# Editing a Nanobody Against a Bacterial SHSP Domain-Containing Protein: A Worked Example

The target is an SHSP domain-containing protein from Bacteria, and the binder is a nanobody of 121 residues.

Target sequence: MAKSDDQAFEVGDWMPVVDIDETEDTFVVKAELPGVEKDDVSVNIDNGVLTIKGEKKTKTEDKKRHRVECTYGSFVRSFTLPQAIKTEKVEAEYKNGILNLTIPKSEEAKPKQIEVKVK

Starting binder sequence: EVQLVESGGGLVQAGGSLRLSCAASGRTLDILKMGWFRQAPGKERTFVARISWINGRTYYADSVKGRFTISRDNAKNTVYLQMNSLKPEDTAIYYCAALMSDEDGELRDYWGQGTQVTVSS

The predicted pose of the binder on its target:
């Protein structure tokens, strides 16, 4: 029920847009998070799933609001990465509302998947 | 399936204290926040407190500020509500709620069944 008054928490209509590119050795992720504070965004990679989650907060509740066109609320974006990665070497930069991730691929997972041969 | 299980409710004299707990169990889901809501007899359910799973920031309804403290244990997927200086107007069913992703990656509210808190004069 998307319009239920029983919603516990604000889940807005806003979802951050994300580019994911692949190079020979990395996945490169860009997420546009305008108006989201660094402390309100979390990035996690678990079992090959990249999750970007957070909250774009509504400001001040004591204003008389004349026009409301911005979108707000909690968000989650999840993406399955097609190859194993080096979780300890993931780099993240958050600047000017842009989250940039560099996610190195792992070399060691590839041979084991092609080695399943019945002899 | 995901379950939120509240505990710690009961009958207490005005001025007393209670500590509520709520544990999330079931399938592994990413929690964004957890919190407490309450519903007094004949009234609508209202916000009490919430805590962000991202950064631990807390928010309180004005009626409970300074008396109630919300906290979390990330390892146990558990949220707590320490309720001090209880008043008869705090009498309500207290519901735990969590915002987290479901199996399809969509954000959903999950609700507990509620625990009764009764504050007598």
């Amino acid at each position: 029920m998307a319009k239920s008054d029983d919603q516990a928490f604000e889940v807005g209509d806003w979802m951050p847009v994300v580019d994911i590119d692949e190079t020979e050795d990395t996945f490169v992720v860009k997420a546009e998070l305008p108006g989201v504070e660094k402390d309100d965004v979390s990035v996690n990679i678990d079992n090959g799933v990249l999750t970007i989650k957070g909250e774009k907060k509504t400001k001040t509740e004591d204003k008389k609001r004349h026009r409301v066109e911005c979108t707000y609320g909690s968000f989650v974006r999840s993406f399955t990465l097609p190859q194993a990665i080096k979780t300890e070497k993931v780099e993240a930069e958050y600047k000017n509302g842009i989250l940039n991730l560099t996610i190195p691929k792992s070399e060691e997972a590839k041979p084991k998947q092609i080695e399943v041969k019945v002899k | 399936e995901v379950q939120l299980v509240e505990s710690g409710g009961g009958l207490v004299q005005a001025g007393g204290s209670l500590r509520l707990s709520c544990a999330a169990s079931g399938r592994t889901l990413d929690i964004l926040k957890m919190g407490w809501f309450r519903q007094a007899p004949g009234k609508e359910r209202t916000f009490v407190a919430r805590i962000s799973w991202i950064n631990g920031r807390t928010y309180y309804a004005d009626s409970v500020k300074g008396r109630f403290t919300i906290s979390r244990d990330n390892a146990k997927n558990t949220v707590y509500l320490q309720m001090n200086s209880l008043k008869p107007e705090d009498t309500a069913i207290y519901y735990c709620a969590a915002l987290m992703s479901d199996e399809d990656g969509e954000l959903r509210d999950y609700w507990g069944q509620g625990t009764q808190v009764t504050v007598s004069s």

Residues are numbered sequentially along each chain, not by an antibody scheme. Structures and outcomes here are all computed, from predicted complexes judged at the binding interface; nothing was measured.

The site combines target strands, including Val41 to Asn44, Thr51 to Glu55 and Ser74 to Val76, with loops around Asp6 to Val11 and Asp39 to Asp40. In the starting model, the binder's Lys33, Phe37, Arg50, Ala97 and Leu99 surrounded target Phe9. Binder Ile54, Asn55 and Arg57 lay near target Asp40, and binder Leu107 covered target Val11 and Ser74 to Val76.

Each step edited the incumbent, the best design so far. An edit that ranked better was carried forward; otherwise the incumbent stayed.

## Step 1: Gly35Leu/Asn55Arg/Ala97Val

In the binder, CDR1 Gly35 lay lightly against target Phe9, and CDR3 Ala97 packed on the same ring. CDR2 Asn55 hydrogen-bonded to target Asp40 and to the backbone of target Asp39. The triple edit ranked far worse, and its predicted placement was too uncertain to read new contacts. Added bulk near Phe9 may have contributed, but the three effects cannot be separated.

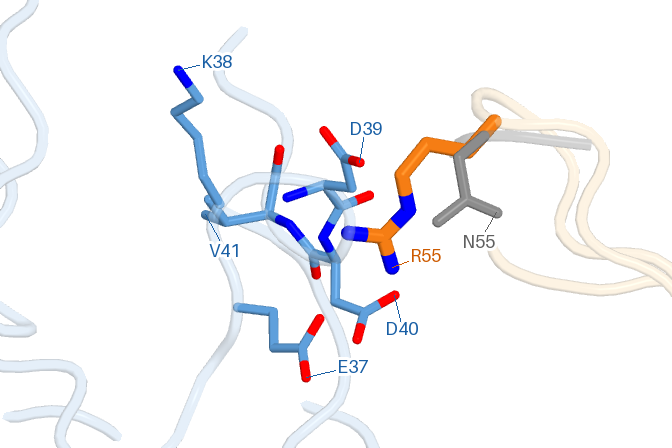
Asn55Arg laid onto the earlier design's pose, with the old side chain gray, the new one orange and target residues, including Asp39 and Asp40, blue. In every panel, a dashed line is a polar contact in that particular model; the text follows the consensus of the predictions, so the two can differ.

## Step 2: Leu32Gly/Asn55Leu/Leu107Phe

CDR1 Leu32 packed on target Lys53, CDR3 Leu107 covered target Val11, Ser74, Phe75 and Val76, and Asn55 made the hydrogen bonds described above. Together, the edits ranked far worse, again without a trustworthy pose. Gly32 has no side chain to pack and Leu55 none that can hydrogen-bond, so lost contacts are a plausible cause, though not one assignable to a single edit.

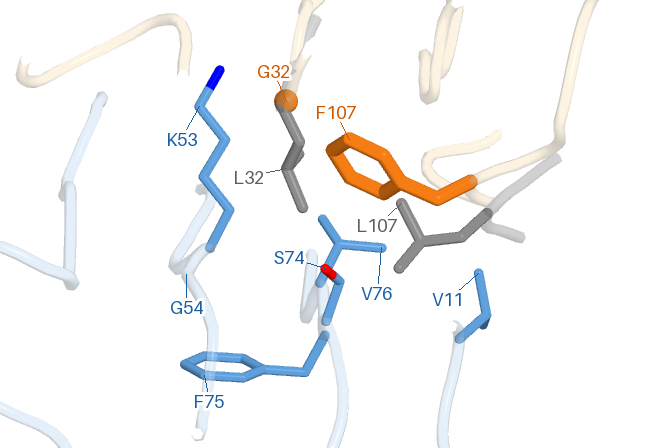
Leu107Phe and Leu32Gly laid onto the earlier design's pose, near target Val11, Lys53, Phe75 and Val76.

## Step 3: Leu32Tyr/Ala98Ile/Asp109Trp

Leu32 still packed on target Lys53, while CDR3 Ala98 only grazed target Phe9. CDR3 Asp109 packed on target Gln7 and Ala8 and hydrogen-bonded to the backbone of Ala8. This combination ranked far worse, and the model did not settle on a reliable arrangement. All three new side chains were larger, so crowding is possible, but the culprit remains unknown.

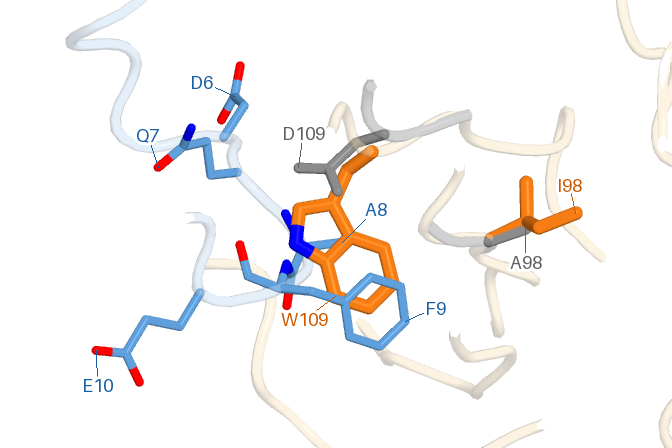
Asp109Trp and Ala98Ile laid onto the earlier design's pose, near target Gln7, Ala8 and Phe9.

## Step 4: Asp30Ser

The binder's CDR1 Asp30 packed on target Lys53. Replacing it alone ranked worse, and the contacts of Ser30 could not be read with confidence. Serine is smaller and uncharged, so losing a negative charge beside a lysine may have mattered in this background.

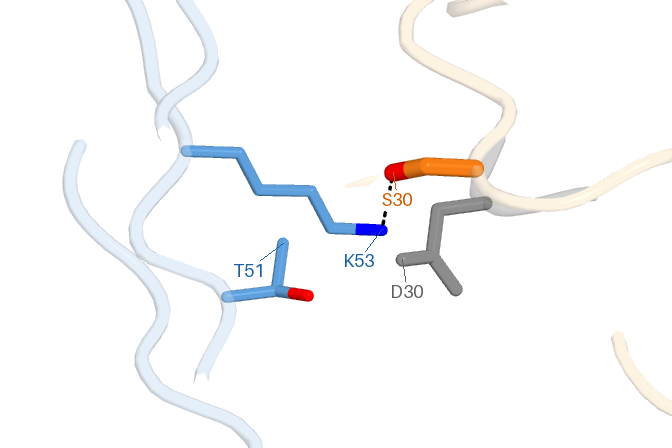
Asp30Ser near target Thr51 and Lys53.

## Step 5: Gly35Thr

Gly35 was tested alone this time, from its light contact with target Phe9. The design ranked far worse, with no dependable pose. Even threonine adds a side chain where glycine has none, and there may be little room for one.

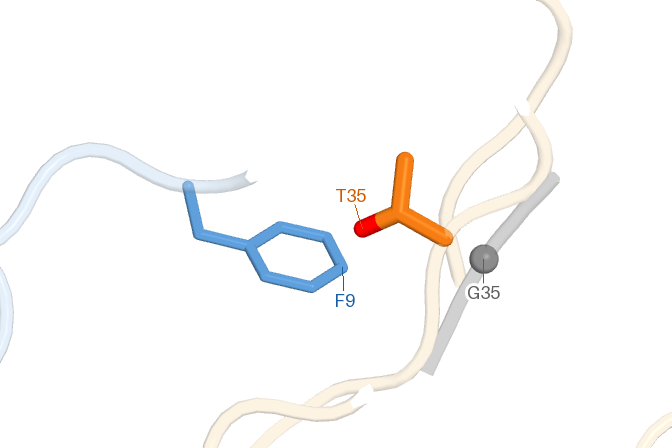
Gly35Thr laid onto the earlier design's pose, near target Phe9.

## Step 6: Ile54Tyr

In CDR2, Ile54 packed on target Asp40, Ser42 and Gly54. Tyrosine in its place ranked far worse, and the predicted binding arrangement became unreliable. Tyrosine is bulkier and carries a polar hydroxyl, so it probably suited a spot filled by a compact, greasy side chain less well.

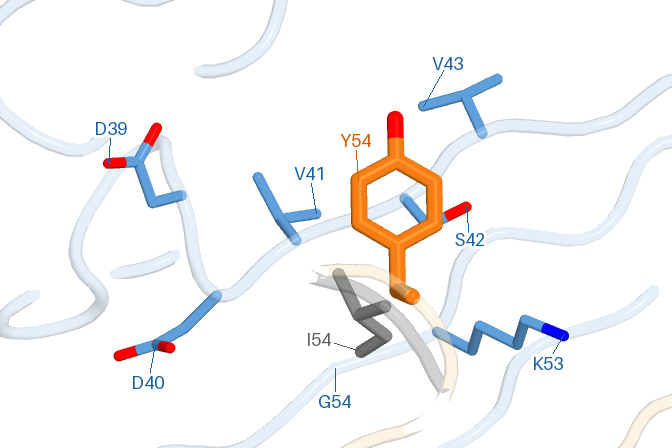
Ile54Tyr laid onto the earlier design's pose, near target Asp40, Ser42 and Gly54.

## Step 7: Leu107Ile

Leu107 packed on target Val11, Ser74, Phe75 and Val76. Its isomer ranked worse, and its contacts were too uncertain to describe. Leucine and isoleucine match in size and hydrophobicity, which leaves side-chain shape as the likely difference.

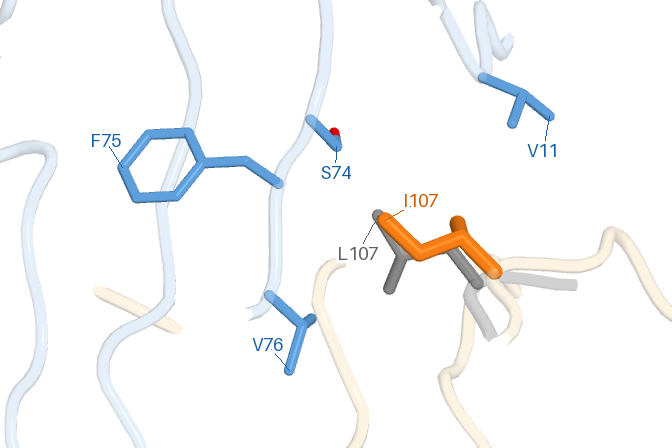
Leu107Ile near target Val11, Ser74, Phe75 and Val76.

## Step 8: Asn55Thr/Arg57Leu/Leu107Asp

Asn55 held its hydrogen bonds to target Asp39 and Asp40. CDR2 Arg57 formed a salt bridge with target Asp40, despite sitting near the like-charged target Lys57, and Leu107 kept its hydrophobic packing. The joint change ranked far worse, with no clear pose. Leu57 cannot form a salt bridge, and Asp107 places a charge among largely nonpolar neighbors; either could have hurt.

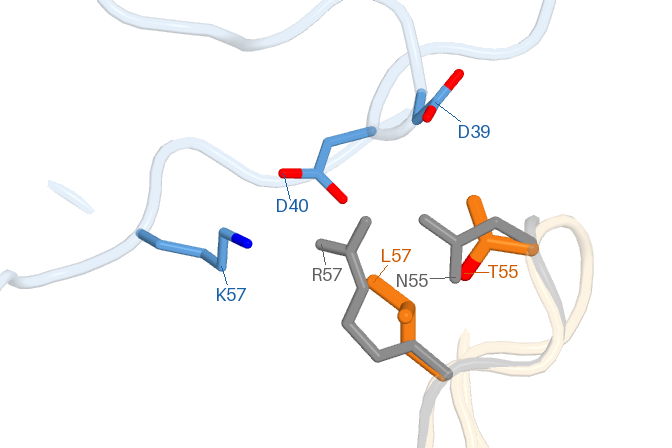
Arg57Leu and Asn55Thr laid onto the earlier design's pose, near target Asp39, Asp40 and Lys57.

## Step 9: Asp109Asn

Asp109 packed on target Gln7 and Ala8 and hydrogen-bonded to the backbone of Ala8. Changing it to asparagine ranked better, giving a new incumbent. Asn109 packed on target Ala8 and Phe9 and hydrogen-bonded to the backbone of Phe9. Elsewhere, binder Asp30 gained packing on target Val76, Leu32 on Gly54 and Ile54 on Val41. Asparagine nearly matches aspartate in size but lacks its charge, which may suit a segment that also holds acidic Asp6 and Glu10.

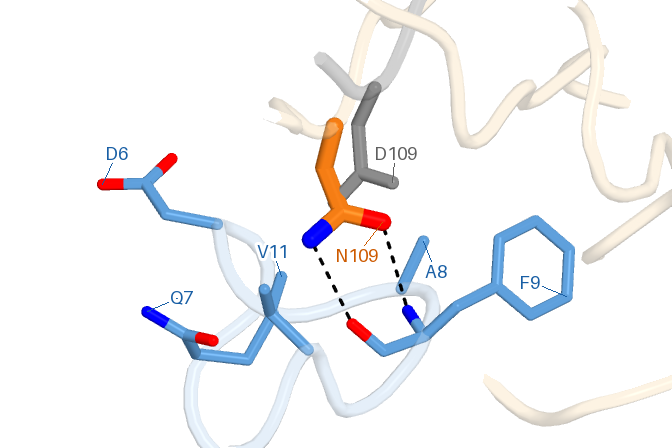
Asp109Asn near target Gln7, Ala8 and Phe9.

## Step 10: Tyr59Phe/Ser101Glu/Gly105Arg

These binder residues sat at the margins: CDR2 Tyr59 lightly touched target Lys57, and CDR3 Ser101 and Gly105 did the same to target Val76. The trio ranked far worse, and no new contacts could be assigned. Two charged side chains near a valine may have been unwelcome, but the edits were not tested apart.

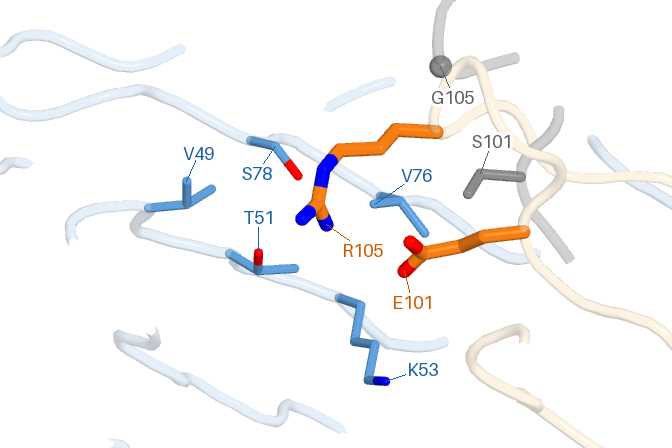
Gly105Arg and Ser101Glu near target Lys53 and Val76.

## Step 11: Leu29Ser/Asp30Ser/Lys33Tyr

All three edits fell in CDR1. Leu29 had no steady target contact, Asp30 packed on target Val76, and Lys33 packed on target Phe9 while forming a salt bridge with target Glu55. The set ranked better and became the incumbent. The backbone of Ser29 now hydrogen-bonded to target Lys53, and Ser30 made only light contacts. Tyr33 kept its packing on Phe9 and exchanged the salt bridge for a hydrogen bond to Glu55. Binder Phe37 and Glu44 gained contacts with target Gln7, while Asn109 lost its packing on Ala8. An aromatic partner for Phe9 may have helped, but credit belongs to the set; Asp30Ser alone had ranked worse in the earlier background.

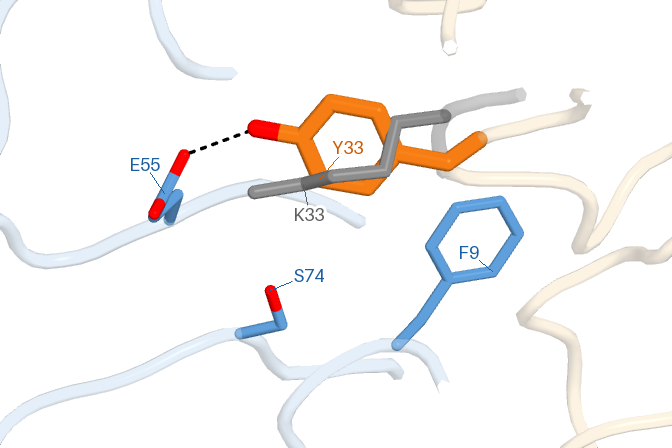
Lys33Tyr near target Phe9, Glu55 and Ser74.

## Step 12: Asn109Phe

Asn109 packed on target Phe9 and hydrogen-bonded to its backbone. Phenylalanine ranked far worse, although it packed on target Asp5, Asp6, Phe9 and Val11. Binder Arg45 even gained a salt bridge with target Asp5, while Phe37 and Glu44 lost their contacts with Gln7. Phenylalanine cannot replace asparagine's side-chain hydrogen bond, and that loss probably outweighed the broader packing.

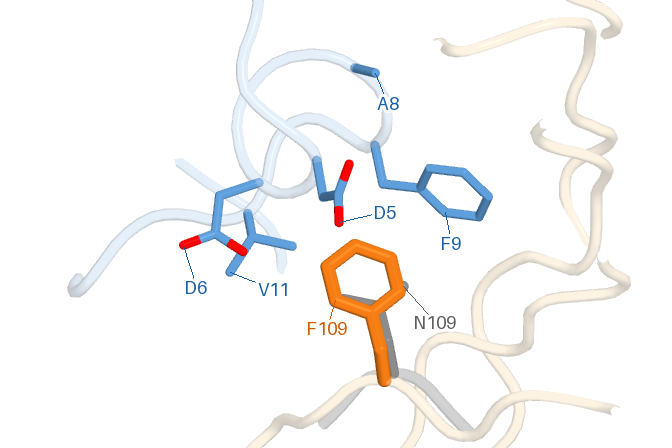
Asn109Phe near target Asp5, Asp6, Phe9 and Val11.

## Step 13: Leu99Lys

CDR3 Leu99 packed on target Phe9. Lysine there ranked far worse, despite forming a salt bridge with target Glu10. Tyr33 shifted too, losing its hydrogen bond to Glu55 and gaining one to the backbone of Phe9. The new charge pair apparently did not repay the lost hydrophobic packing on Phe9.

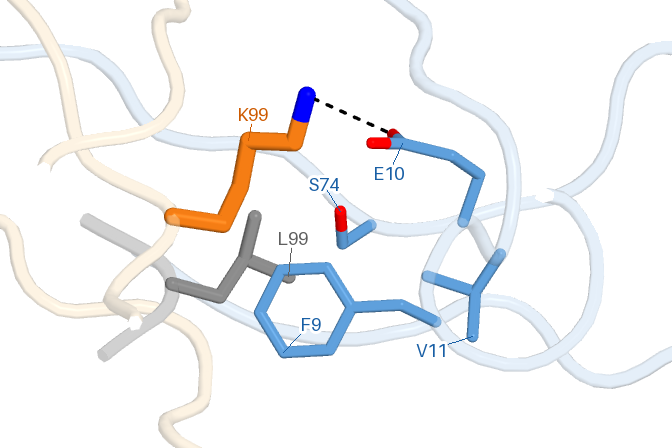
Leu99Lys near target Phe9, Glu10 and Val11.

## Step 14: Gly35Phe

Gly35 still only brushed target Phe9. With phenylalanine the design ranked far worse, and its pose could not be trusted. As with threonine, added bulk is the likely problem; an aromatic side chain offered no evident rescue.

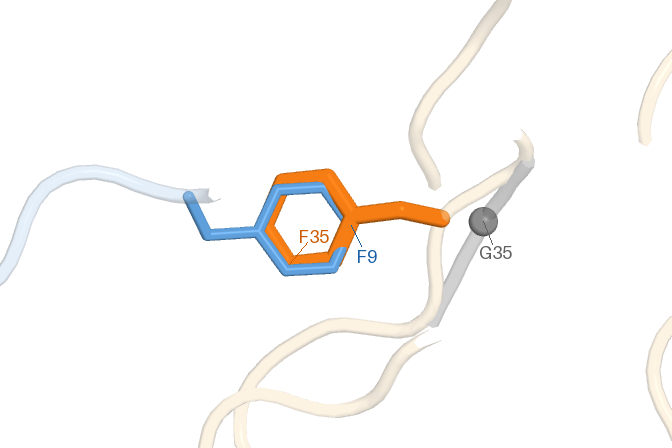
Gly35Phe laid onto the earlier design's pose, near target Phe9.

## Step 15: Leu32Val

Leu32 packed on target Lys53 and Gly54. Valine ranked better and was carried forward. Val32 made only light contacts with target Lys53, Gly54, Ser74 and Phe75, so contacts alone do not explain the gain. A slightly smaller side chain that stays hydrophobic may simply fit better.

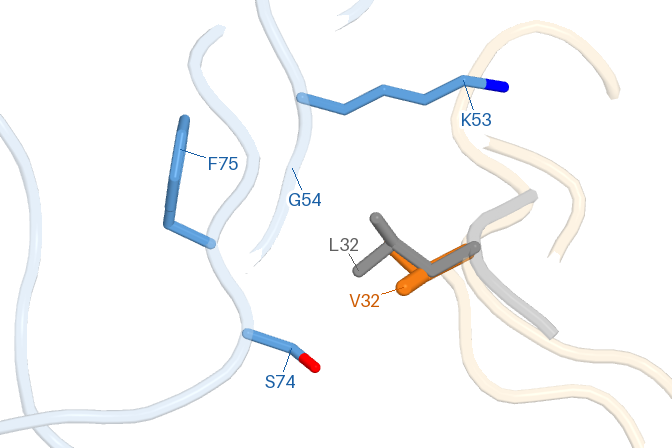
Leu32Val near target Lys53, Gly54, Ser74 and Phe75.

## Step 16: Arg108Tyr

CDR3 Arg108 had no steady contact with the target. Tyrosine ranked far worse, yet it too made no steady contact. Binder Ser30 and Ser101 gained packing on target Val76, and Val32 on Ser74; Ile54 lost packing on Ser42, and Asn55 lost its hydrogen bond to the backbone of Asp39. These modest shifts do not account for so large a drop.

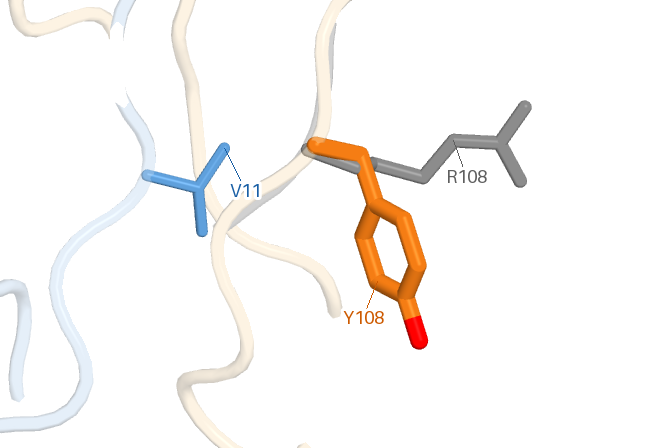
Arg108Tyr near target Val11.

## Step 17: Tyr33Glu/Arg57Ser/Ala97Val

Tyr33 packed on target Phe9 and hydrogen-bonded to target Glu55, Arg57 paired with target Asp40, and Ala97 packed on Phe9. The combination ranked far worse. Glu33 and Val97 still packed on Phe9, but the bond to Glu55 was gone and Ser57 had no steady contact. Binder Phe47 lost its contacts with target Asp6, and Asn55 its bond to the backbone of Asp39. Placing Glu33 near the like-charged Glu55 and removing Arg57's charge are both plausible causes, still entangled.

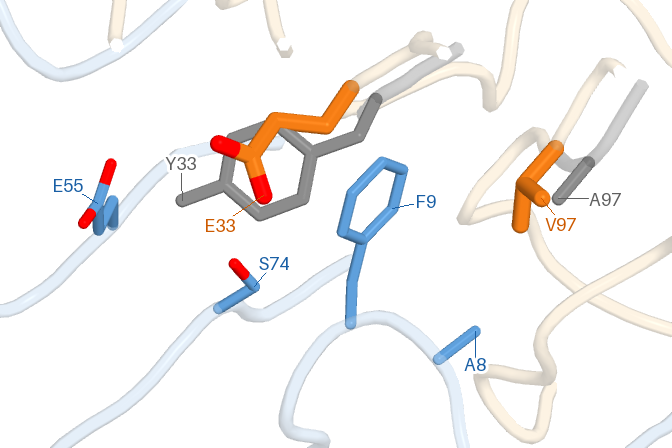
Tyr33Glu and Ala97Val near target Ala8, Phe9 and Glu55.

## Step 18: Tyr33Lys

Position 33 was now changed alone, from the tyrosine that packed on target Phe9 and hydrogen-bonded to target Glu55. Lysine ranked worse. It still packed on Phe9 and formed a salt bridge with Glu55, so both partners were kept. The likeliest difference is the aromatic ring, which appears to suit Phe9 better than a lysine chain.

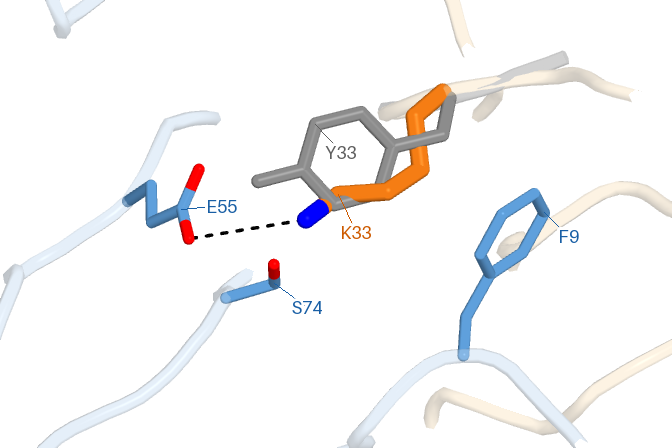
Tyr33Lys near target Phe9, Glu55 and Ser74.

## The Final Design

The overall best was the incumbent from Step 15, carrying Leu29Ser, Asp30Ser, Leu32Val, Lys33Tyr and Asp109Asn. It ranked far better than the start, with a moderately confident predicted interface.

Final binder sequence: EVQLVESGGGLVQAGGSLRLSCAASGRTSSIVYMGWFRQAPGKERTFVARISWINGRTYYADSVKGRFTISRDNAKNTVYLQMNSLKPEDTAIYYCAALMSDEDGELRNYWGQGTQVTVSS

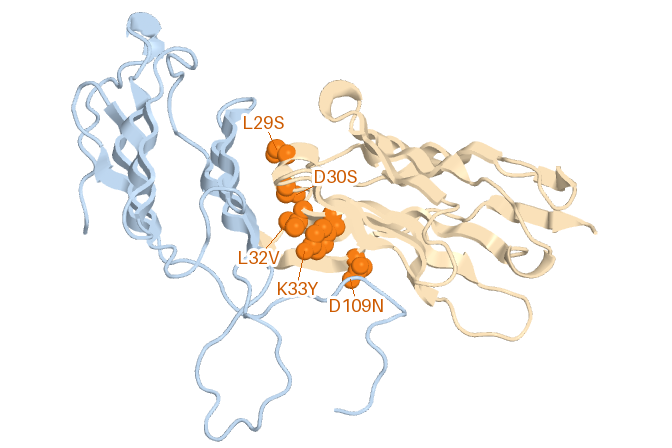
The whole final complex, with the target pale blue, the binder pale orange and the side chains that differ from the start as orange spheres.

## What This Target Wants from a Binder

The predictions favor a binder built around target Phe9. Position 33 does best with an aromatic that can also hydrogen-bond to Glu55: tyrosine outranked lysine directly, while glutamate failed only in company. Position 99 should stay hydrophobic, and position 35 should stay glycine, since every larger residue tried there ranked far worse. Position 109 favors a small, neutral side chain that can hydrogen-bond to the backbone of Phe9; aspartate was inferior and phenylalanine far worse.

Along the strands, the predictions favor leucine at 107, isoleucine at 54 and compact, hydrophobic valine at 32. Near Asp39 and Asp40, Asn55 and Arg57 supply hydrogen bonds and a salt bridge. Keeping them is prudent, though their replacements were tested only in combinations. Serines at 29 and 30 remain tied to the set that brought them in.

The main things to avoid are bulk at 35, a charge at 99 and trading a well-placed hydrogen bond for wider greasy contact at 109. Arg108 also deserves caution: replacing it with tyrosine was costly for reasons the contacts do not reveal.